The target is a putative nucleic acid-binding protein from Acidobacteriaceae, or possibly one domain of it.

Target sequence: MNIYVDSSFLVAVYLSDTHSPGALRRIAQRPQIWLTPFHKVEMMHAIAQNVYRGDLTQGTAEKIRKGFVGDCESGVWSLTEMPAGVFESAAALALRHVSRIGGRTLDTLHVASAIELKAQHFWTFDERQAKLAKAAGLKVS

Starting minibinder sequence: SLYFLENNPYAKIVYRNITVLYDEIFGDKKSVSEEELEEFKKAVKKDKLVKLFVEAFGISKEELKEIVKEHLKDKNQ

Predicted structure:
């Protein structure tokens, strides 16, 4: 099964979160999850934001960052490049959906990436992300 | 056990979270007493994230002990 995840799912795996129980149960089932360079950028940003908010110390954040990078390098996550045409796809999705549904640019880019990667399921804990993914025709959990 | 780690690539995340917690409590100790192992088992139950990893992956108390022993072997090399 080809699963696409957004940053809310990765945050729940690496950081203590209300959604961590569900996220950890899902990865225990050994899903096939592909990450793009976009996911790496978002994960670094999420860790840094937690330090900014005072939810993590710099020391703990560094351990989490090194763990995530190491997991990417050791093959825990399957890695792929940004799909060809993904930015054009994201622009088209924004034109079709965002005026009615809302959503941010990065929410749309995740949906476009999932479509271009032919994901069978889209996993997110973010309601705004979920609405856009559903509107674009993805199976969302 | 080693099967736990080799049969699931996501098990590396679990192993790291358990061993990071261990090192936060016991530091650079090269061996563990039975009393310290019991102390660690209690700490695992209290840690919000490590507890969830153990529950989600079904890590037994015996497997937790094996993880600690494997971790100490790695540190001693």

All structures and binding outcomes here were predicted by computation, and none has been measured.

## Mutant 1: N8H and K12P

Checked in silico, N8H with K12P looked like a large downgrade. The parent's loop residue Asn8 had touched target Arg30, and its Lys12, in helix 1, target Val76. The mutant could not be placed reliably. Proline may have disturbed the helix, but neither edit was isolated.

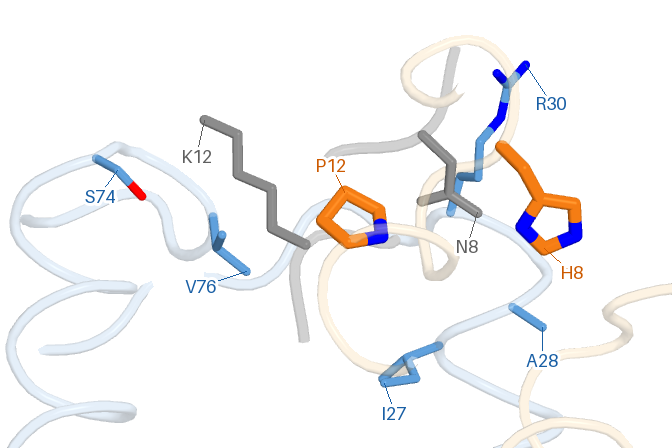
N8H and K12P overlaid on the parent's pose near target Arg30 and Val76, with old side chains gray, new ones orange and target residues blue. Dashes in these pictures mark polar contacts in a single prediction; the text counts only contacts that most of the models share.

## Mutant 2: Y10W

Scored against the parent, Y10W was predicted to bind far worse. Binder Tyr10 had reached from its loop to target Ile27, Arg30, Pro31, Val76 and Trp77, and hydrogen-bonded to the Pro31 backbone. Tryptophan, which gave no dependable pose, is bulkier and lacks the hydroxyl, so it probably fitted this site poorly.

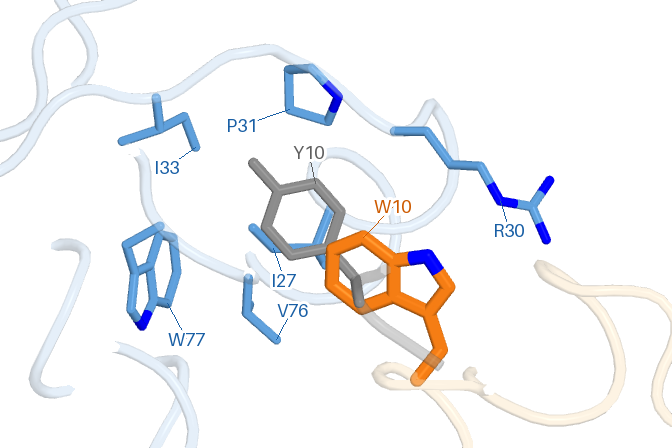
Y10W among target Ile27, Arg30, Pro31, Val76 and Trp77.

## Mutant 3: F57Y

The F57Y mutant's predicted affinity fell sharply. Binder Phe57, in helix 3, had rested against target Ile27 and Ala28. One added hydroxyl left the docking uncertain, suggesting that this nonpolar patch could not accommodate a polar group.

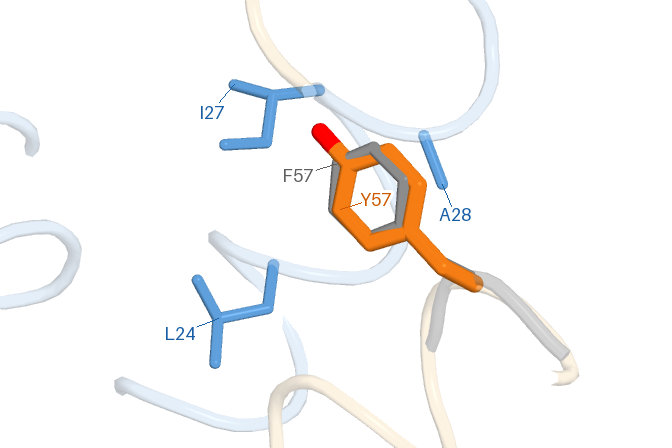
F57Y beside target Leu24, Ile27 and Ala28.

## Mutant 4: R16Q and F57L

In silico, R16Q with F57L appeared to be a major step down. Binder Arg16, in helix 1, had lain against target Gly67 and formed a salt bridge with Asp71. Glutamine removed that charge, while leucine offered Ile27 and Ala28 less surface than Phe57 had. Either could explain why no convincing complex emerged.

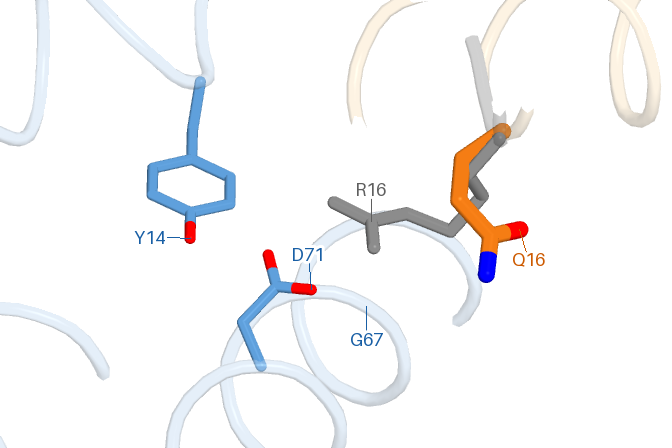
R16Q overlaid on the parent's pose near target Gly67 and Asp71.

## Mutant 5: L49E

Compared with the parent, L49E was judged about equal in predicted binding. Binder Leu49, in helix 3, had touched target Leu15, whereas glutamate only grazed Ser16. The salt bridge from binder Glu24 to target Lys63 also disappeared, as did the contact from binder Leu52 to target Ser20. These interactions were apparently dispensable, and the parent was retained.

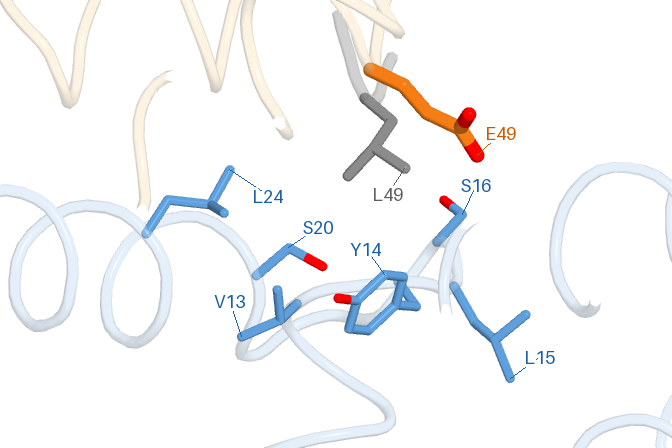
L49E near target Leu15, Ser16 and Ser20.

## Mutant 6: K12Y

Predicted affinity dropped steeply with K12Y. An aromatic ring replaced the flexible, charged binder side chain beside target Val76, and the binding mode became unclear. Tyrosine can sit in a helix, so the position seemed sensitive to more than backbone disruption.

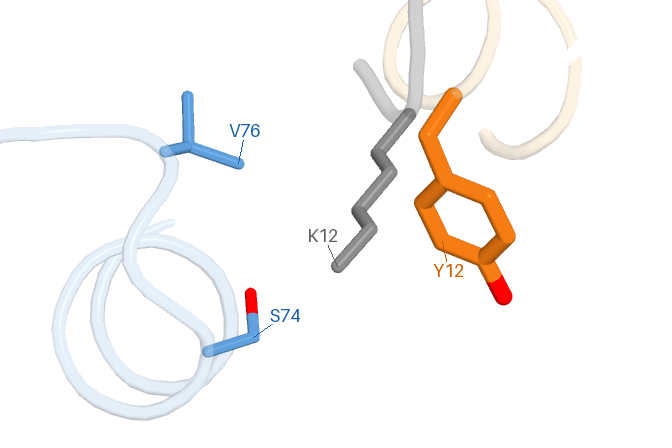
K12Y overlaid on the parent's pose near target Ser74 and Val76.

## Mutant 7: E24A and L52R

Checked computationally, E24A with L52R looked much weaker. Alanine removed the binder's helix 1 salt bridge to target Lys63, and arginine put a long, charged chain where Leu52, in helix 3, had met target Ser20 and Pro21. No reliable pose resulted. Mutant 5 had tolerated losing that bridge, which cast suspicion on arginine without proving it responsible.

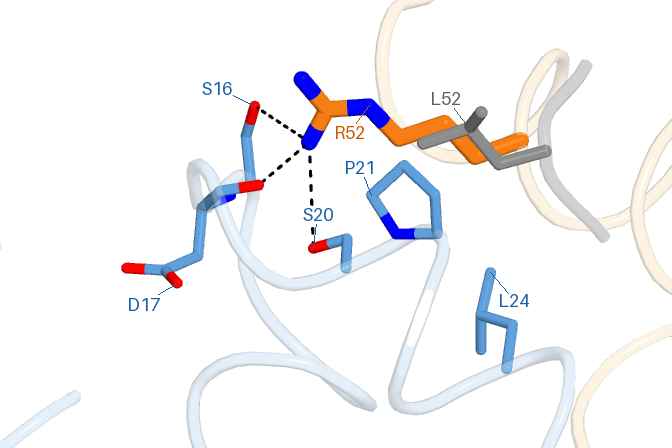
L52R near target Ser20, Pro21 and Leu24.

## Mutant 8: K12M

Against the parent, K12M's modelled binding was far poorer. Methionine approximates lysine's shape and should suit target Val76, yet the binder found no clear placement. Every replacement of Lys12 had removed a positive charge, which may have mattered, although the contacts did not show why.

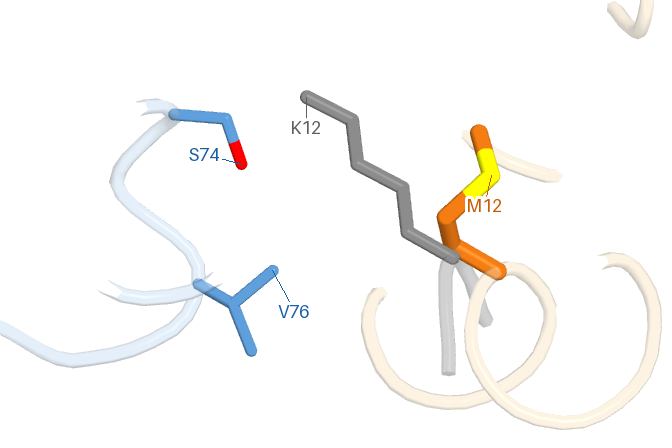
K12M overlaid on the parent's pose beside target Ser74 and Val76.

## Mutant 9: Y10F and I13V

With Y10F and I13V, expected affinity decreased greatly. Phenylalanine lacked the hydroxyl available to bond with the target's Pro31 backbone, and valine shortened binder Ile13, which had touched target Val76 from helix 1. The pose became uncertain, and the two small deletions could not be judged separately.

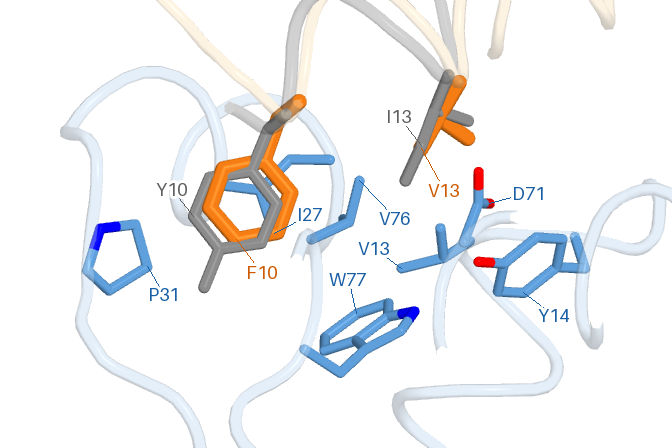
Y10F and I13V near target Pro31, Val76 and Trp77.

## Mutant 10: N8W and L49Y

In silico, N8W with L49Y looked like a downgrade. Binder Trp8 kept the contact with target Arg30 and added Ala28. Binder Tyr49 touched target Leu15 and Ser16 and hydrogen-bonded to the backbone of Val13 and Tyr14, while the Glu24 bridge to target Lys63 was lost. The added contacts did not explain the decline.

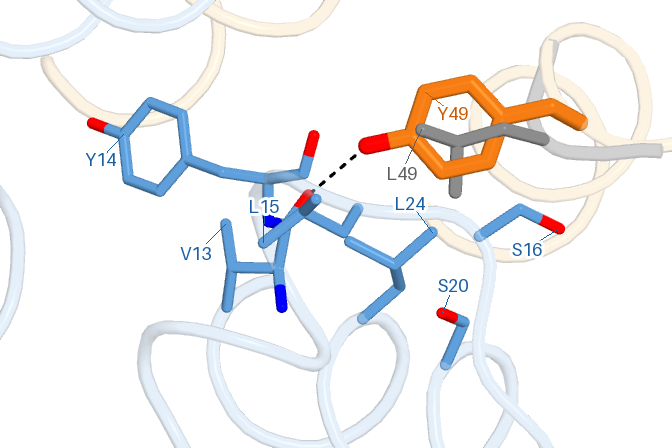
L49Y beside target Val13, Tyr14, Leu15 and Ser16.

## Mutant 11: K48P and F53T

Scored against the parent, K48P with F53T was predicted to bind worse. In binder helix 3, Lys48 had brushed target Ser16, but proline made no lasting contact. Phe53 had pressed against target Leu24, which the small, polar threonine scarcely reached. The bridge to target Lys63 went too. Poorer coverage of Leu24 was a plausible cause.

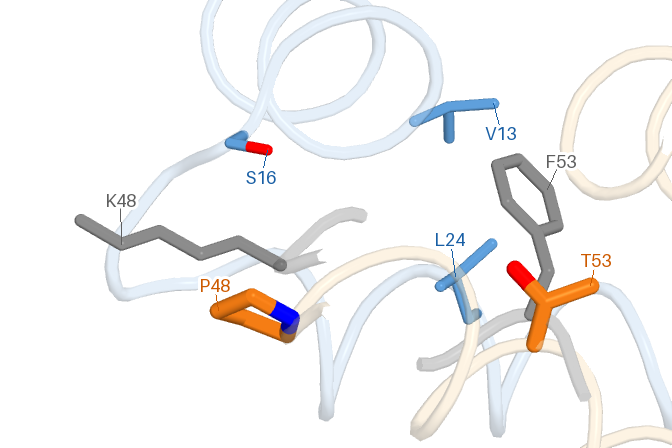
K48P and F53T near target Ser16 and Leu24.

## Mutant 12: Y10Q

The Y10Q mutant's computed affinity decreased sharply. Glutamine can donate hydrogen bonds but has no ring to lay against target Ile27, Pro31 and Val76, and it yielded no trustworthy complex. Taken with the tryptophan and phenylalanine mutants, this suggested that the site needed tyrosine's particular combination of ring and hydroxyl.

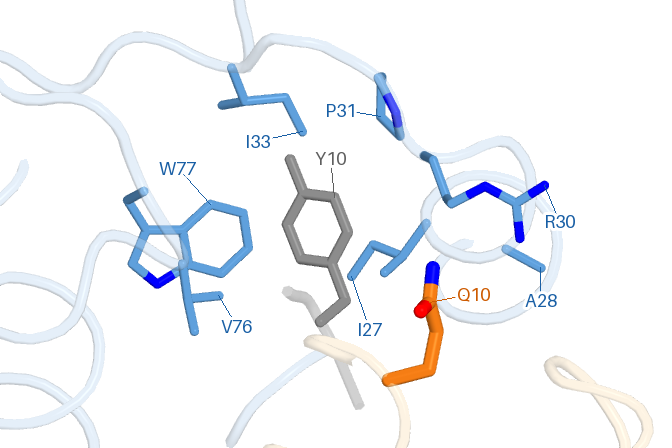
Y10Q among target Ile27, Arg30, Pro31 and Val76.

## Mutant 13: F57H

Checked in silico, F57H appeared to be a severe loss. Histidine offered target Ile27 and Ala28 a smaller, polar ring, and the docking was unresolved. Together with the tyrosine and leucine mutants, it pointed to a preference for a ring that is wholly nonpolar.

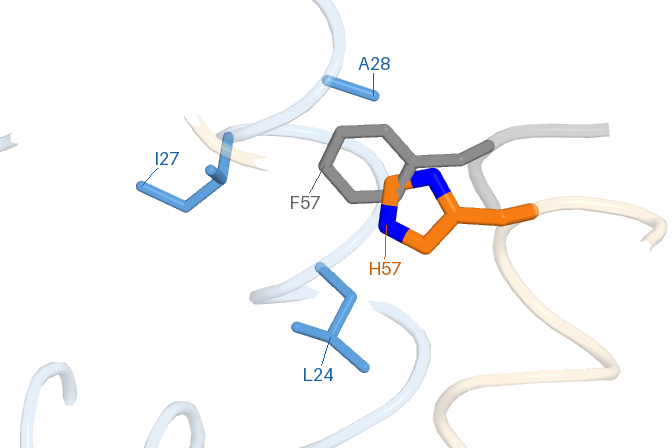
F57H beside target Leu24, Ile27 and Ala28.

## Mutant 14: L52G

Relative to the parent, L52G was predicted to bind better. Glycine gave up leucine's contacts with target Ser20 and Pro21 and only skimmed Leu24. Binder Ile13 gained target Asp71, while Lys12 left Val76. Glycine usually destabilizes helices, but removing bulk here may have let the binder settle more comfortably, consistent with the poor showing of the arginine mutant. L52G became the parent.

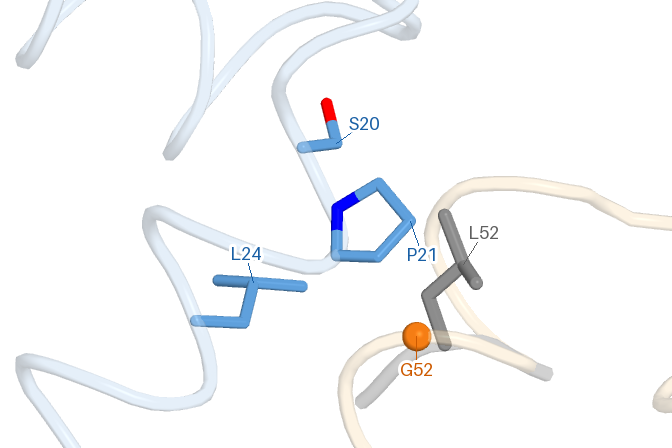
L52G opposite target Ser20, Pro21 and Leu24.

## Mutant 15: K48P and F53V

With K48P and F53V, predicted affinity rose greatly. Where Lys48 had hardly reached target Ser16, binder Pro48 lay against Asp17 and Pro21. Val53 maintained phenylalanine's contact with target Leu24.

Binder helix 1 also engaged further: Ile13 met target Val13, Asn17 hydrogen-bonded to that residue's backbone, and Val20 reached target Lys63. Meanwhile, binder Asn8 loosened from target Arg30, and Tyr10 stopped packing against Pro31 and Trp77.

Proline suits the start of a helix, and compact, nonpolar valine may have allowed a closer approach. Mutant 11 had also carried K48P, but with threonine at 53 and leucine at 52, so no single edit could take the credit. Both edits joined L52G in the parent.

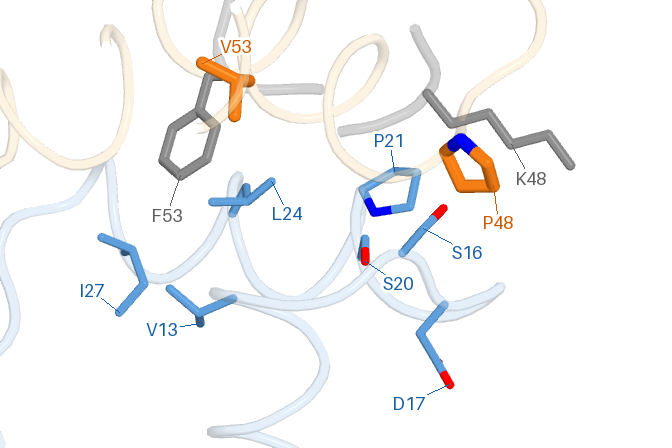
K48P and F53V near target Asp17, Pro21 and Leu24.

## Mutant 16: N8H

In silico, N8H looked like a wash. Binder Asn8 now only grazed target Arg30, whereas histidine touched Arg30 and Ala28 and hydrogen-bonded to the Ala28 backbone. Binder Tyr10 regained target Pro31 and Trp77, and Ile13 added Tyr14. The extra contacts brought no clear benefit, so the edit was not kept. Its tolerance here also implicated K12P in mutant 1, although the parent differed.

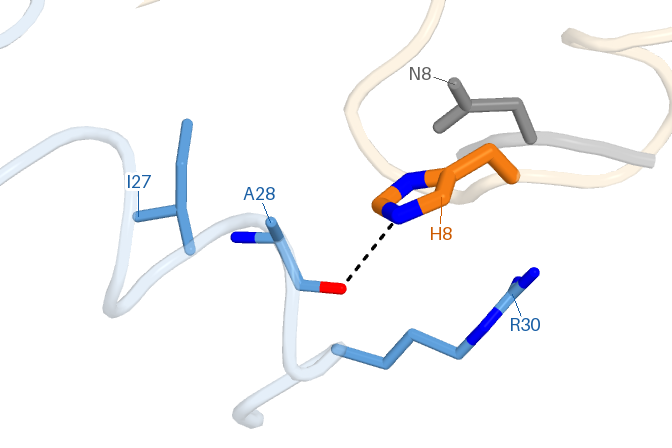
N8H beside target Ala28 and Arg30.

## Mutant 17: P48F and L49F

Scored against the parent, P48F with L49F was predicted to bind far worse. Binder Phe48 traded proline's contacts with target Asp17 and Pro21 for Thr18. Phe49 kept target Leu15, Ser16 and Ser20 but exchanged Tyr14 for Val13. Gains by binder Asn8 and Tyr10 around target Ala28, Arg30 and Pro31 did not compensate. Two large rings may have crowded the start of helix 3, and the parent stood.

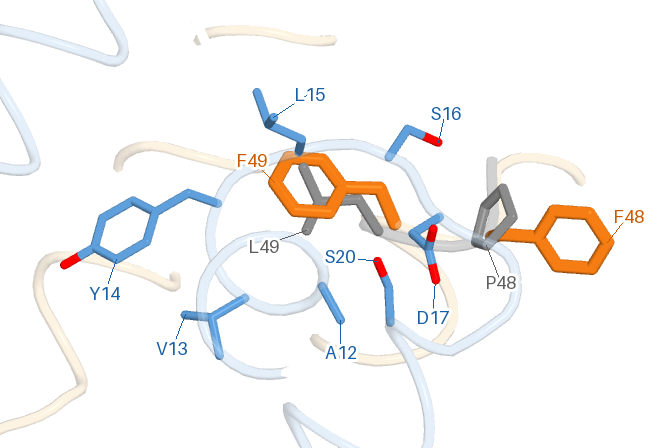
P48F and L49F near target Val13, Leu15, Ser16, Asp17 and Ser20.

## What the target wants

The best design was mutant 15, carrying K48P, L52G and F53V. It had a confidently modelled interface and was predicted to bind far better than the start.

Final sequence: SLYFLENNPYAKIVYRNITVLYDEIFGDKKSVSEEELEEFKKAVKKDPLVKGVVEAFGISKEELKEIVKEHLKDKNQ

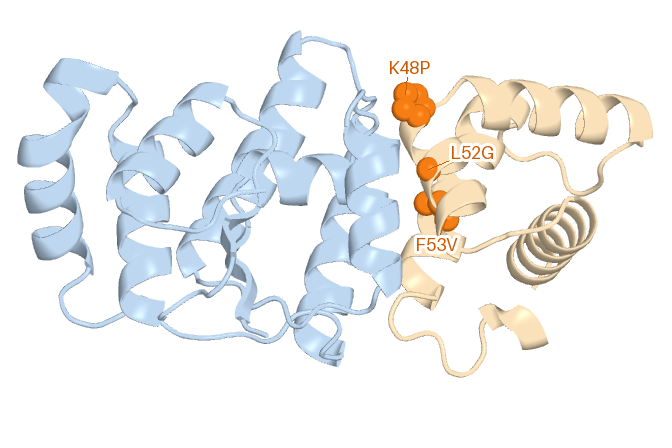
The final complex, with the target pale blue, the binder pale orange and side chains changed from the start as orange spheres.

The predictions favored tyrosine at binder position 10, against target Ile27, Arg30 and Val76 and bonded to the Pro31 backbone, and phenylalanine at 57, against target Ala28. They also favored keeping Lys12, for reasons its contacts left unclear.

Along helix 1, the favored design placed Ile13 against target Val13 and Trp77, bonded Asn17 to the Val13 backbone, and paired Arg16 and Asp23 with target Asp71 and Lys63. None of these binder residues was tested alone.

In helix 3, the predictions favored compact, nonpolar residues facing the target stretch from Tyr14 to Leu24: Pro48, Leu49, Gly52 and Val53. They argued against polar rings at 57 and substitutions at 10 or 12 and, on the weaker evidence of paired edits, against aromatics at 48 and 49, arginine at 52 and threonine at 53.